The target is the flagellar protein FliT from Variovorax, or possibly one domain of it. The site is a mostly helical surface where nonpolar side chains lie beside several acidic ones, and the binder is a 126-residue nanobody, numbered sequentially along its chain. All structures and outcomes here are computed predictions, and none has been tested by experiment.

Target sequence: MTASYVEIQGAQADVDLWDGLITDQNALIGVMMQRMSQVGCTDAAWLDERITEAESIENRLVVGLDRAQRRLRALI

Starting nanobody: QVQLQESGGGLVQAGGSLRLSCAASGNIFSIRIMGWYRQAPGKERELVASILSSGRTAYADSVKGRFTISRDNAKNTVYLQMNSLKPEDTAVYYCAADVRERSSGSYSSYDIEQYWGQGTQVTVSS

Structure prediction before any mutation:
Amino acid sequence: MTASYVEIQGAQADVDLWDGLITDQNALIGVMMQRMSQVGCTDAAWLDERITEAESIENRLVVGLDRAQRRLRALI
Amino acid sequence: QVQLQESGGGLVQAGGSLRLSCAASGNIFSIRIMGWYRQAPGKERELVASILSSGRTAYADSVKGRFTISRDNAKNTVYLQMNSLKPEDTAVYYCAADVRERSSGSYSSYDIEQYWGQGTQVTVSS
Repeated sequence: MTASYVEIQGAQADVDLWDGLITDQNALIGVMMQRMSQVGCTDAAWLDERITEAESIENRLVVGLDRAQRRLRALI
Repeated sequence: QVQLQESGGGLVQAGGSLRLSCAASGNIFSIRIMGWYRQAPGKERELVASILSSGRTAYADSVKGRFTISRDNAKNTVYLQMNSLKPEDTAVYYCAADVRERSSGSYSSYDIEQYWGQGTQVTVSS
């Protein structure tokens, strides 16, 4: 059973979107980690809460990526 | 409270490799970040690499691609693998831990307390 070229390209674009969102979230978490670890940081607990929230968001994005990858795999 | 013990420093020729270890004891389950810092004479202490309790890592631009931080949870030990060492990497290297500690009198508040090791000298000769 063969999916159309347009269907496959759409499924690939979805995978790329989820991957881009995860990349952005990873970069955000990295910046917050480095700020939290600065000597004399006065907002460390606030940053830790923001990191915890960002990791929760990343976990949901990983689920989205997994679903998009499975859909693409089923088409090709 | 957390105690940190560094080891693995020494003298190495430029281009060489060295592996630092930091063993943690005490209230280890509340550690949120462990990191390696370095301080060269006349300079401020700078973050080199860090690892979050989830396993995510971050690196200073000056060491990306050459240094790798990792963690052995069974030993409560964090490592810094330093490859392609340069004379400008010469410094005292410190391990630090950022630890969640419950605020007194609050049911959802906590503070982050930073604990330090005593440091280990790394010297890279040309």

In the starting complex, the nanobody's Arg32 (CDR1), Arg56 (CDR2) and Arg100 (CDR3) face the target's acidic Asp48, Glu55 and Glu58. Its Ile33, Leu52 and Ile112 rest against the target's Met33 or Met36, while framework and CDR3 residues hydrogen-bond to the target's Ser37. All mutations are in the nanobody, and each candidate is built from and compared with the running best, initially the starting design.

The first candidate combines S50I, S54P and D111S, and predicted affinity decreases sharply. No reliable binding mode emerges. Ser54 in CDR2 had hydrogen-bonded to the target's Glu55, whereas Ser50 and Asp111 made only glancing contact. Proline removes that hydroxyl and constrains the loop, a plausible cause that cannot be separated from the other mutations.

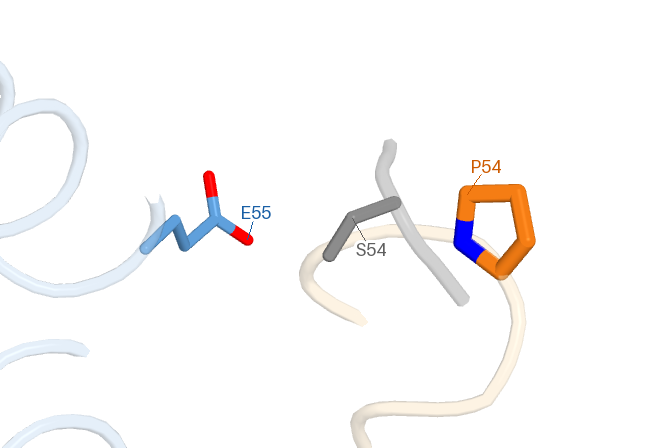
S54P is overlaid on the earlier pose near the target's Glu55, with the old side chain gray, the new one orange and target residues blue. In every panel, a dashed line is a polar contact in that particular model; the text counts only contacts that most of the models share.

R32K brings a large decrease in predicted affinity. Arg32 forms salt bridges with the target's Asp48 and Glu55, hydrogen-bonds to Thr52 and lies against Met36; lysine keeps only the Asp48 interactions. The nanobody's Asp98 also loses its hydrogen bond to the target's Ser37. Positive charge alone appears insufficient, probably because arginine's broad guanidinium group can span partners that lysine's amine cannot.

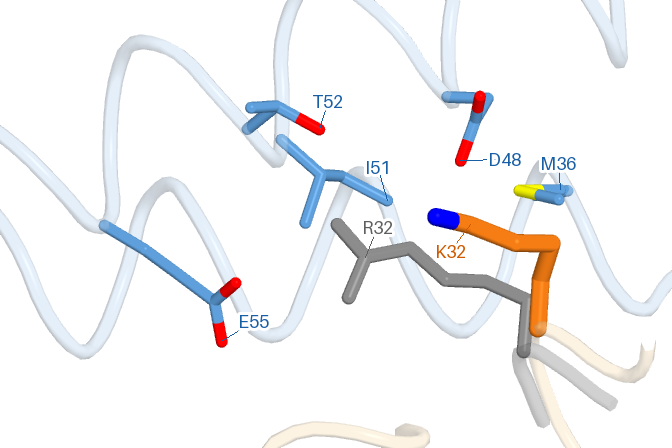
R32K is shown with the target's Met36, Asp48, Thr52 and Glu55.

With A58E, predicted affinity decreases steeply, and the nanobody has no dependable placement. Ala58 in CDR2 sits against the target's Gln34. Glutamate may be too large for this space, or costly to bury without a positive partner.

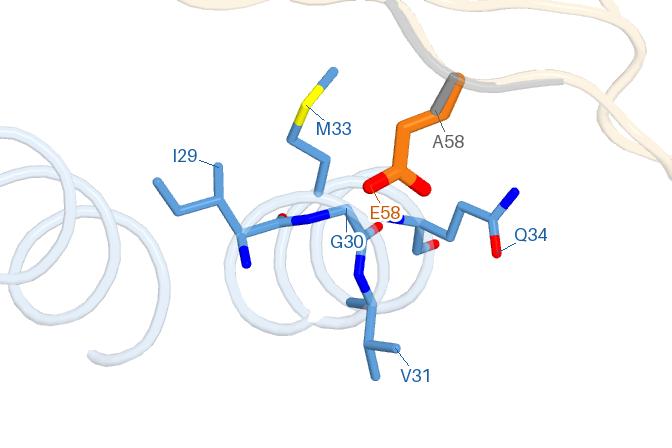
A58E is overlaid on the earlier pose near the target's Gly30, Met33 and Gln34.

R100S greatly decreases predicted affinity and leaves the binding mode unresolved. Arg100 supplies a salt bridge to the target's Asp48 and a hydrogen bond to Thr52. Short, neutral serine is unlikely to replace either.

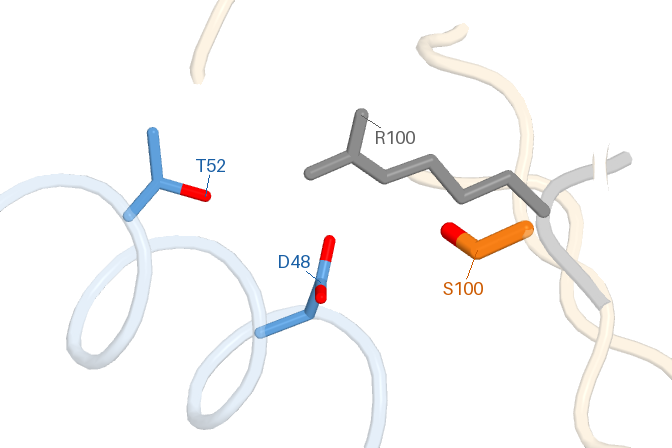
R100S is overlaid on the earlier pose beside the target's Asp48 and Thr52.

For R32D, R100P and I112F together, predicted affinity decreases heavily, with no credible complex. The candidate removes both arginines facing the target's Asp48, puts a like charge near that acid and enlarges a side chain resting on the target's Met36, Ala44 and Ala45. Any of these could contribute.

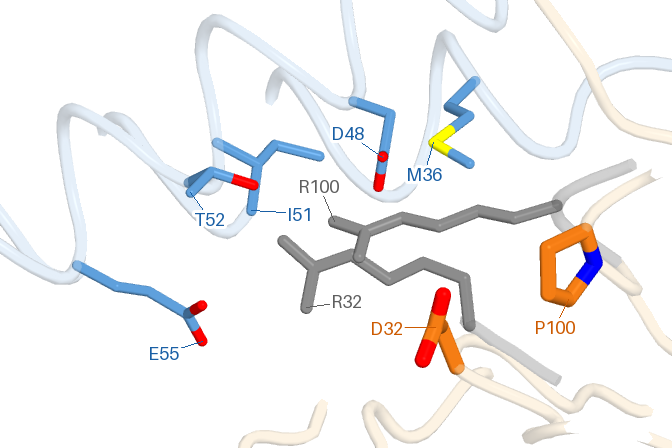
R32D and R100P are overlaid on the earlier pose near the target's Asp48, Thr52 and Glu55.

A candidate carrying L52I, R56I and A58S in CDR2 shows a large decrease in predicted affinity and no settled orientation. Arg56 had hydrogen-bonded to the target's Asn26, paired with Glu58 and lain across Ile29 and Met33. Isoleucine cannot make those polar interactions, although altered packing at nanobody positions 52 and 58 may matter too.

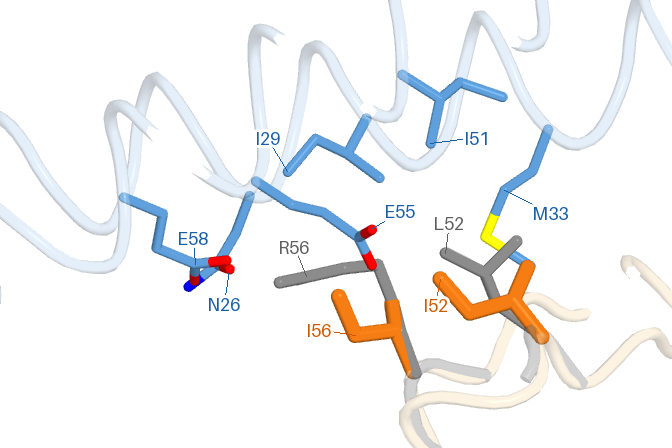
R56I and L52I are overlaid on the earlier pose near the target's Asn26, Ile29, Met33 and Glu58.

When I33N, S50L and R56K are combined, predicted affinity decreases sharply, and no trustworthy complex is obtained. Asparagine puts a polar group where Ile33 met the target's Met36, leucine adds bulk near its Met33, and lysine keeps Arg56's charge with less hydrogen-bonding capacity. Their separate effects are unknown.

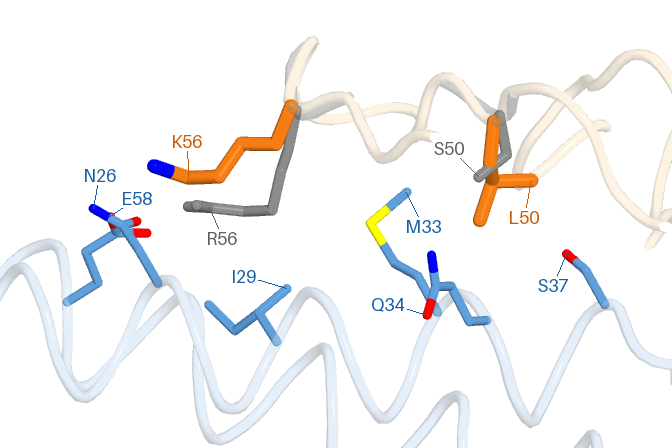
R56K and S50L are overlaid on the earlier pose near the target's Asn26, Met33, Ser37 and Glu58.

I51P, R56K and A58F together decrease predicted affinity by a wide margin, leaving the placement uncertain. The nanobody's Ile51 only grazed the target, but proline could distort the start of CDR2, and phenylalanine could crowd the target's Gln34. R56K again has companions, so its own cost is not established.

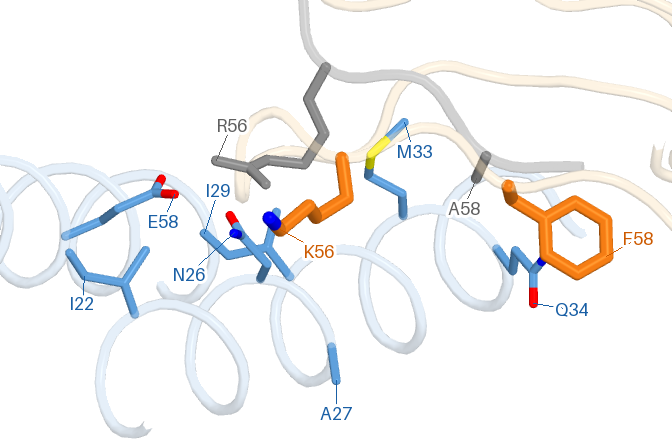
R56K and A58F are overlaid on the earlier pose near the target's Asn26, Met33, Gln34 and Glu58.

The combination of R32E, R56Y and R100N produces a steep decrease in predicted affinity, without a convincing binding mode. It replaces the arginines that paired with the target's Asp48, Glu55 and Glu58 and adds a negative charge, which probably spoils the electrostatic match.

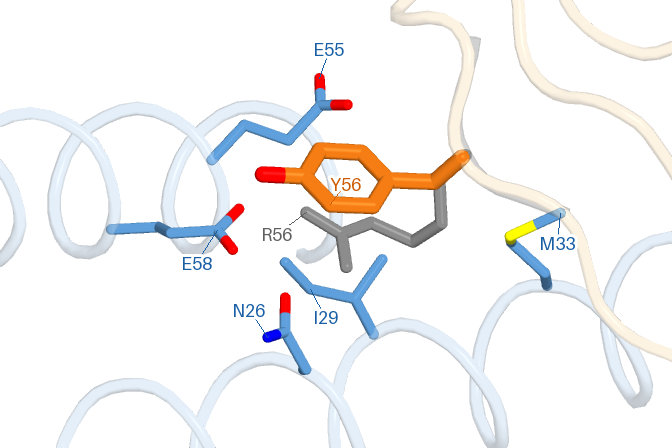
R56Y is overlaid on the earlier pose near the target's Asn26, Ile29, Met33 and Glu58.

I112W alone strongly decreases predicted affinity, and the complex is no longer well defined. Ile112 in CDR3 fits against the target's Met36, Ala44, Ala45 and Asp48. Tryptophan is also hydrophobic, so size or shape is the likelier problem.

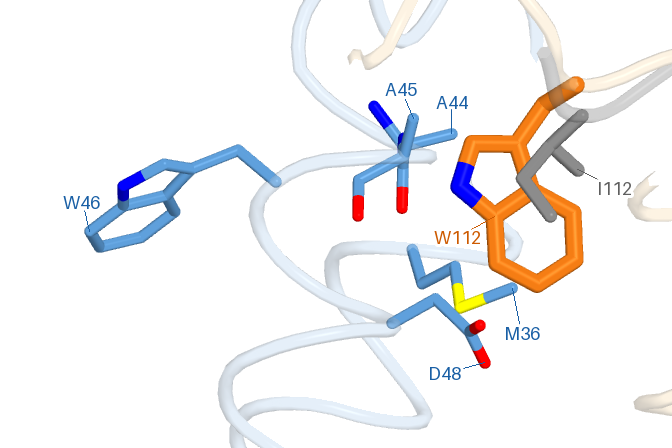
I112W is overlaid on the earlier pose near the target's Met36, Ala44, Ala45 and Asp48.

With D98L, predicted affinity increases, and this candidate becomes the running best. The CDR3 residue trades a hydrogen bond to the target's Ser37 for packing against Met36, and the nanobody's Ser50 now bonds to Ser37. Some packing by the nanobody's Leu47, Leu52 and Trp116 is lost. The gain plausibly comes from replacing a partly buried charge with a nonpolar group beside methionine.

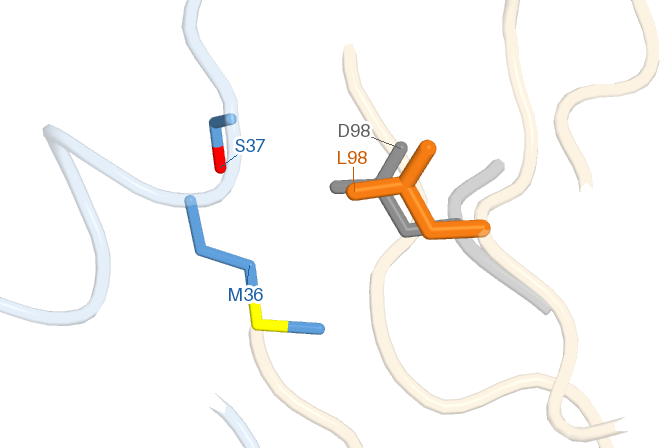
D98L is shown with the target's Met36 and Ser37.

L98D, E101L and D111S together decrease predicted affinity severely, and no reliable pose remains. Restoring aspartate gives up the leucine contact with the target's Met36, but the starting design tolerated aspartate here. Glu101 and Asp111 have no persistent target contacts, so the contacts do not explain the size of the loss.

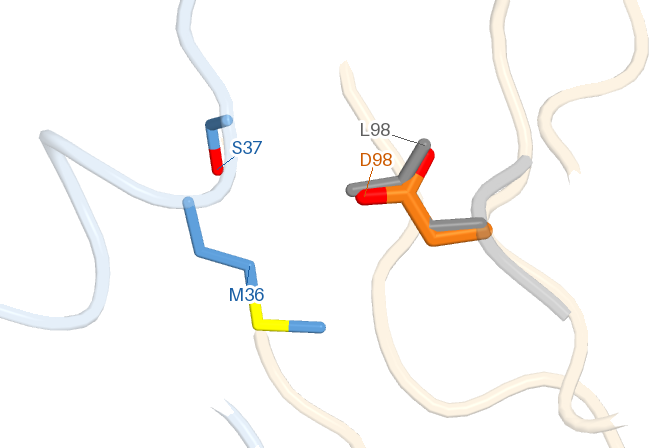
L98D is overlaid on the earlier pose beside the target's Met36 and Ser37.

L98Y leaves predicted affinity about the same and is not adopted. Tyrosine keeps the contact with the target's Met36 and extends to Ala44. The nanobody's Arg56 gains contacts with the target's Asn26 backbone and Gly30 but loses its salt bridge to Glu58, and the nanobody's Tyr59 and Tyr110 also shed contacts. These shifts may offset each other.

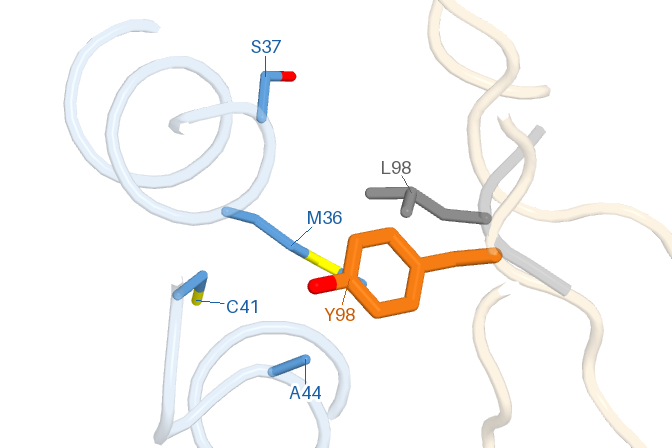
L98Y is shown with the target's Met36, Ser37, Cys41 and Ala44.

Predicted affinity is essentially unchanged by Y107D. Neither side chain makes lasting contact with the target, consistent with a CDR3 position outside the interface. The D98L design remains the running best.

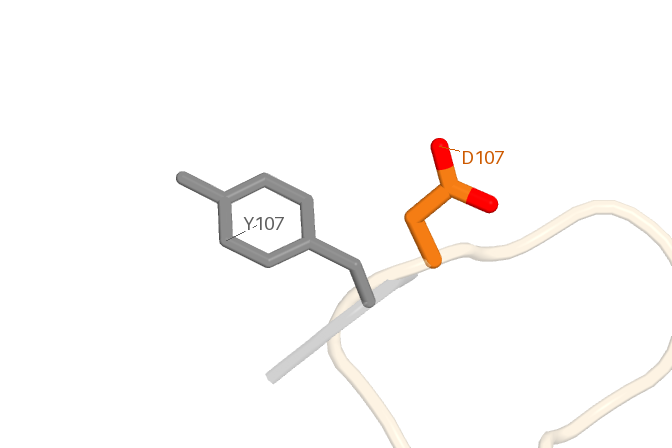
Y107D is shown with no target residue close enough to be drawn.

Combining I33L, L98Y and S109D increases predicted affinity, and all three mutations enter the running best. Leu33 retains the contact with the target's Met36, Tyr98 touches Met36 and Ala44, and position 109 stays clear of the target. The nanobody's Ile112 leaves Met36, and its Tyr59 loses a backbone hydrogen bond to the target's Gln34. Because L98Y alone was neutral, the gain presumably involves the other mutations or the combination, but the contacts do not reveal how.

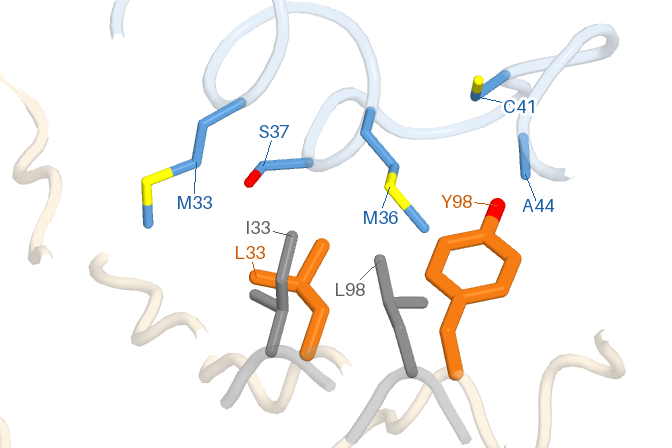
I33L and L98Y are shown with the target's Met33, Met36, Ser37 and Ala44.

L33F makes little difference to predicted affinity and is not kept. The ring touches the target's Ser37 as well as Met36. The salt bridge to the target's Glu55 passes from Arg32 to Arg56, while Arg100 and Tyr110 lose hydrogen bonds to the target's Thr52 and Asp48, respectively. The extra packing may be balanced by these losses.

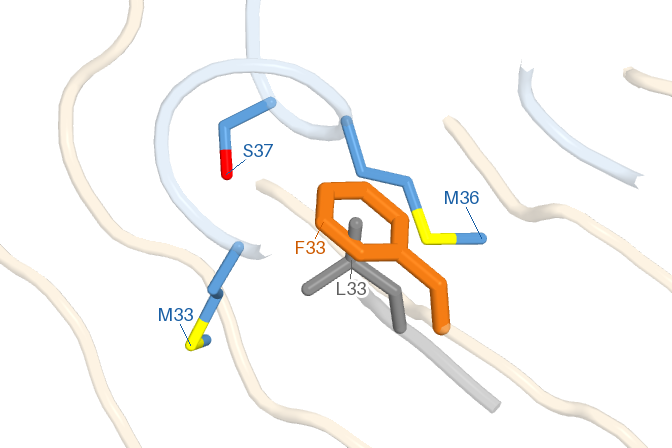
L33F is shown with the target's Met33, Met36 and Ser37.

With R32H, S50K and A58S, predicted affinity decreases greatly, and no clear binding mode is found. Histidine is shorter than arginine and mostly neutral, so it is unlikely to bridge the target's Asp48 and Glu55. Lysine replaces the small serine bonded to the target's Ser37, and serine adds polarity where Ala58 now meets the target's Met33. No one mutation can be singled out.

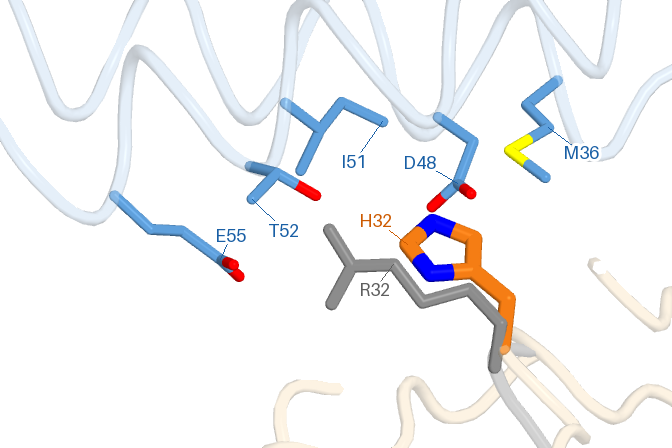
R32H is overlaid on the earlier pose near the target's Asp48, Thr52 and Glu55.

The best design overall carries I33L, D98Y and S109D relative to the start. Its predicted affinity is higher than that of the starting nanobody, and its modelled interface is moderately confident.

Final nanobody: QVQLQESGGGLVQAGGSLRLSCAASGNIFSIRLMGWYRQAPGKERELVASILSSGRTAYADSVKGRFTISRDNAKNTVYLQMNSLKPEDTAVYYCAAYVRERSSGSYSDYDIEQYWGQGTQVTVSS

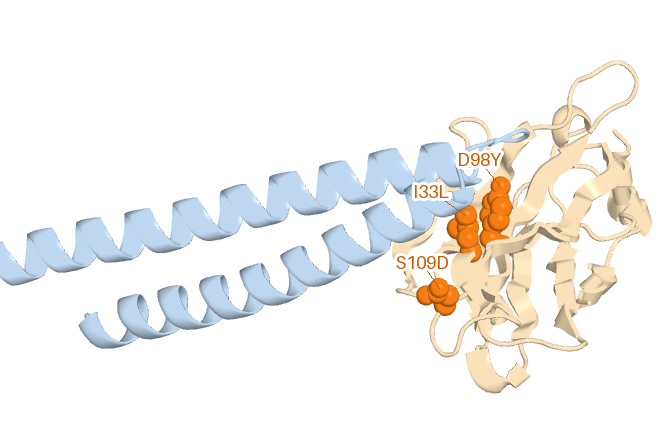
The whole final complex is shown with the target pale blue, the nanobody pale orange and the side chains that differ from the start as orange spheres.

Against this target, the predictions favor arginine at nanobody positions 32 and 100, facing the target's Asp48, Thr52 and Glu55; even lysine falls short at 32. Arg56 spans the target's Asn26, Ile29, Met33 and Glu58 and appears worth keeping, although it was never changed alone. Beside the target's Met36, they favor leucine or tyrosine over aspartate at position 98 and accept isoleucine, leucine or phenylalanine at 33. The best design also keeps Leu52 against the target's Met33, with Ser50 and Ser54 hydrogen-bonding to its Ser37 and Glu55. Alanine at 58 and isoleucine at 112 appear to suit tight spaces. The changes to avoid are loss of the interface arginines, glutamate at 58, tryptophan at 112 and, on weaker evidence, proline in the contacting loops.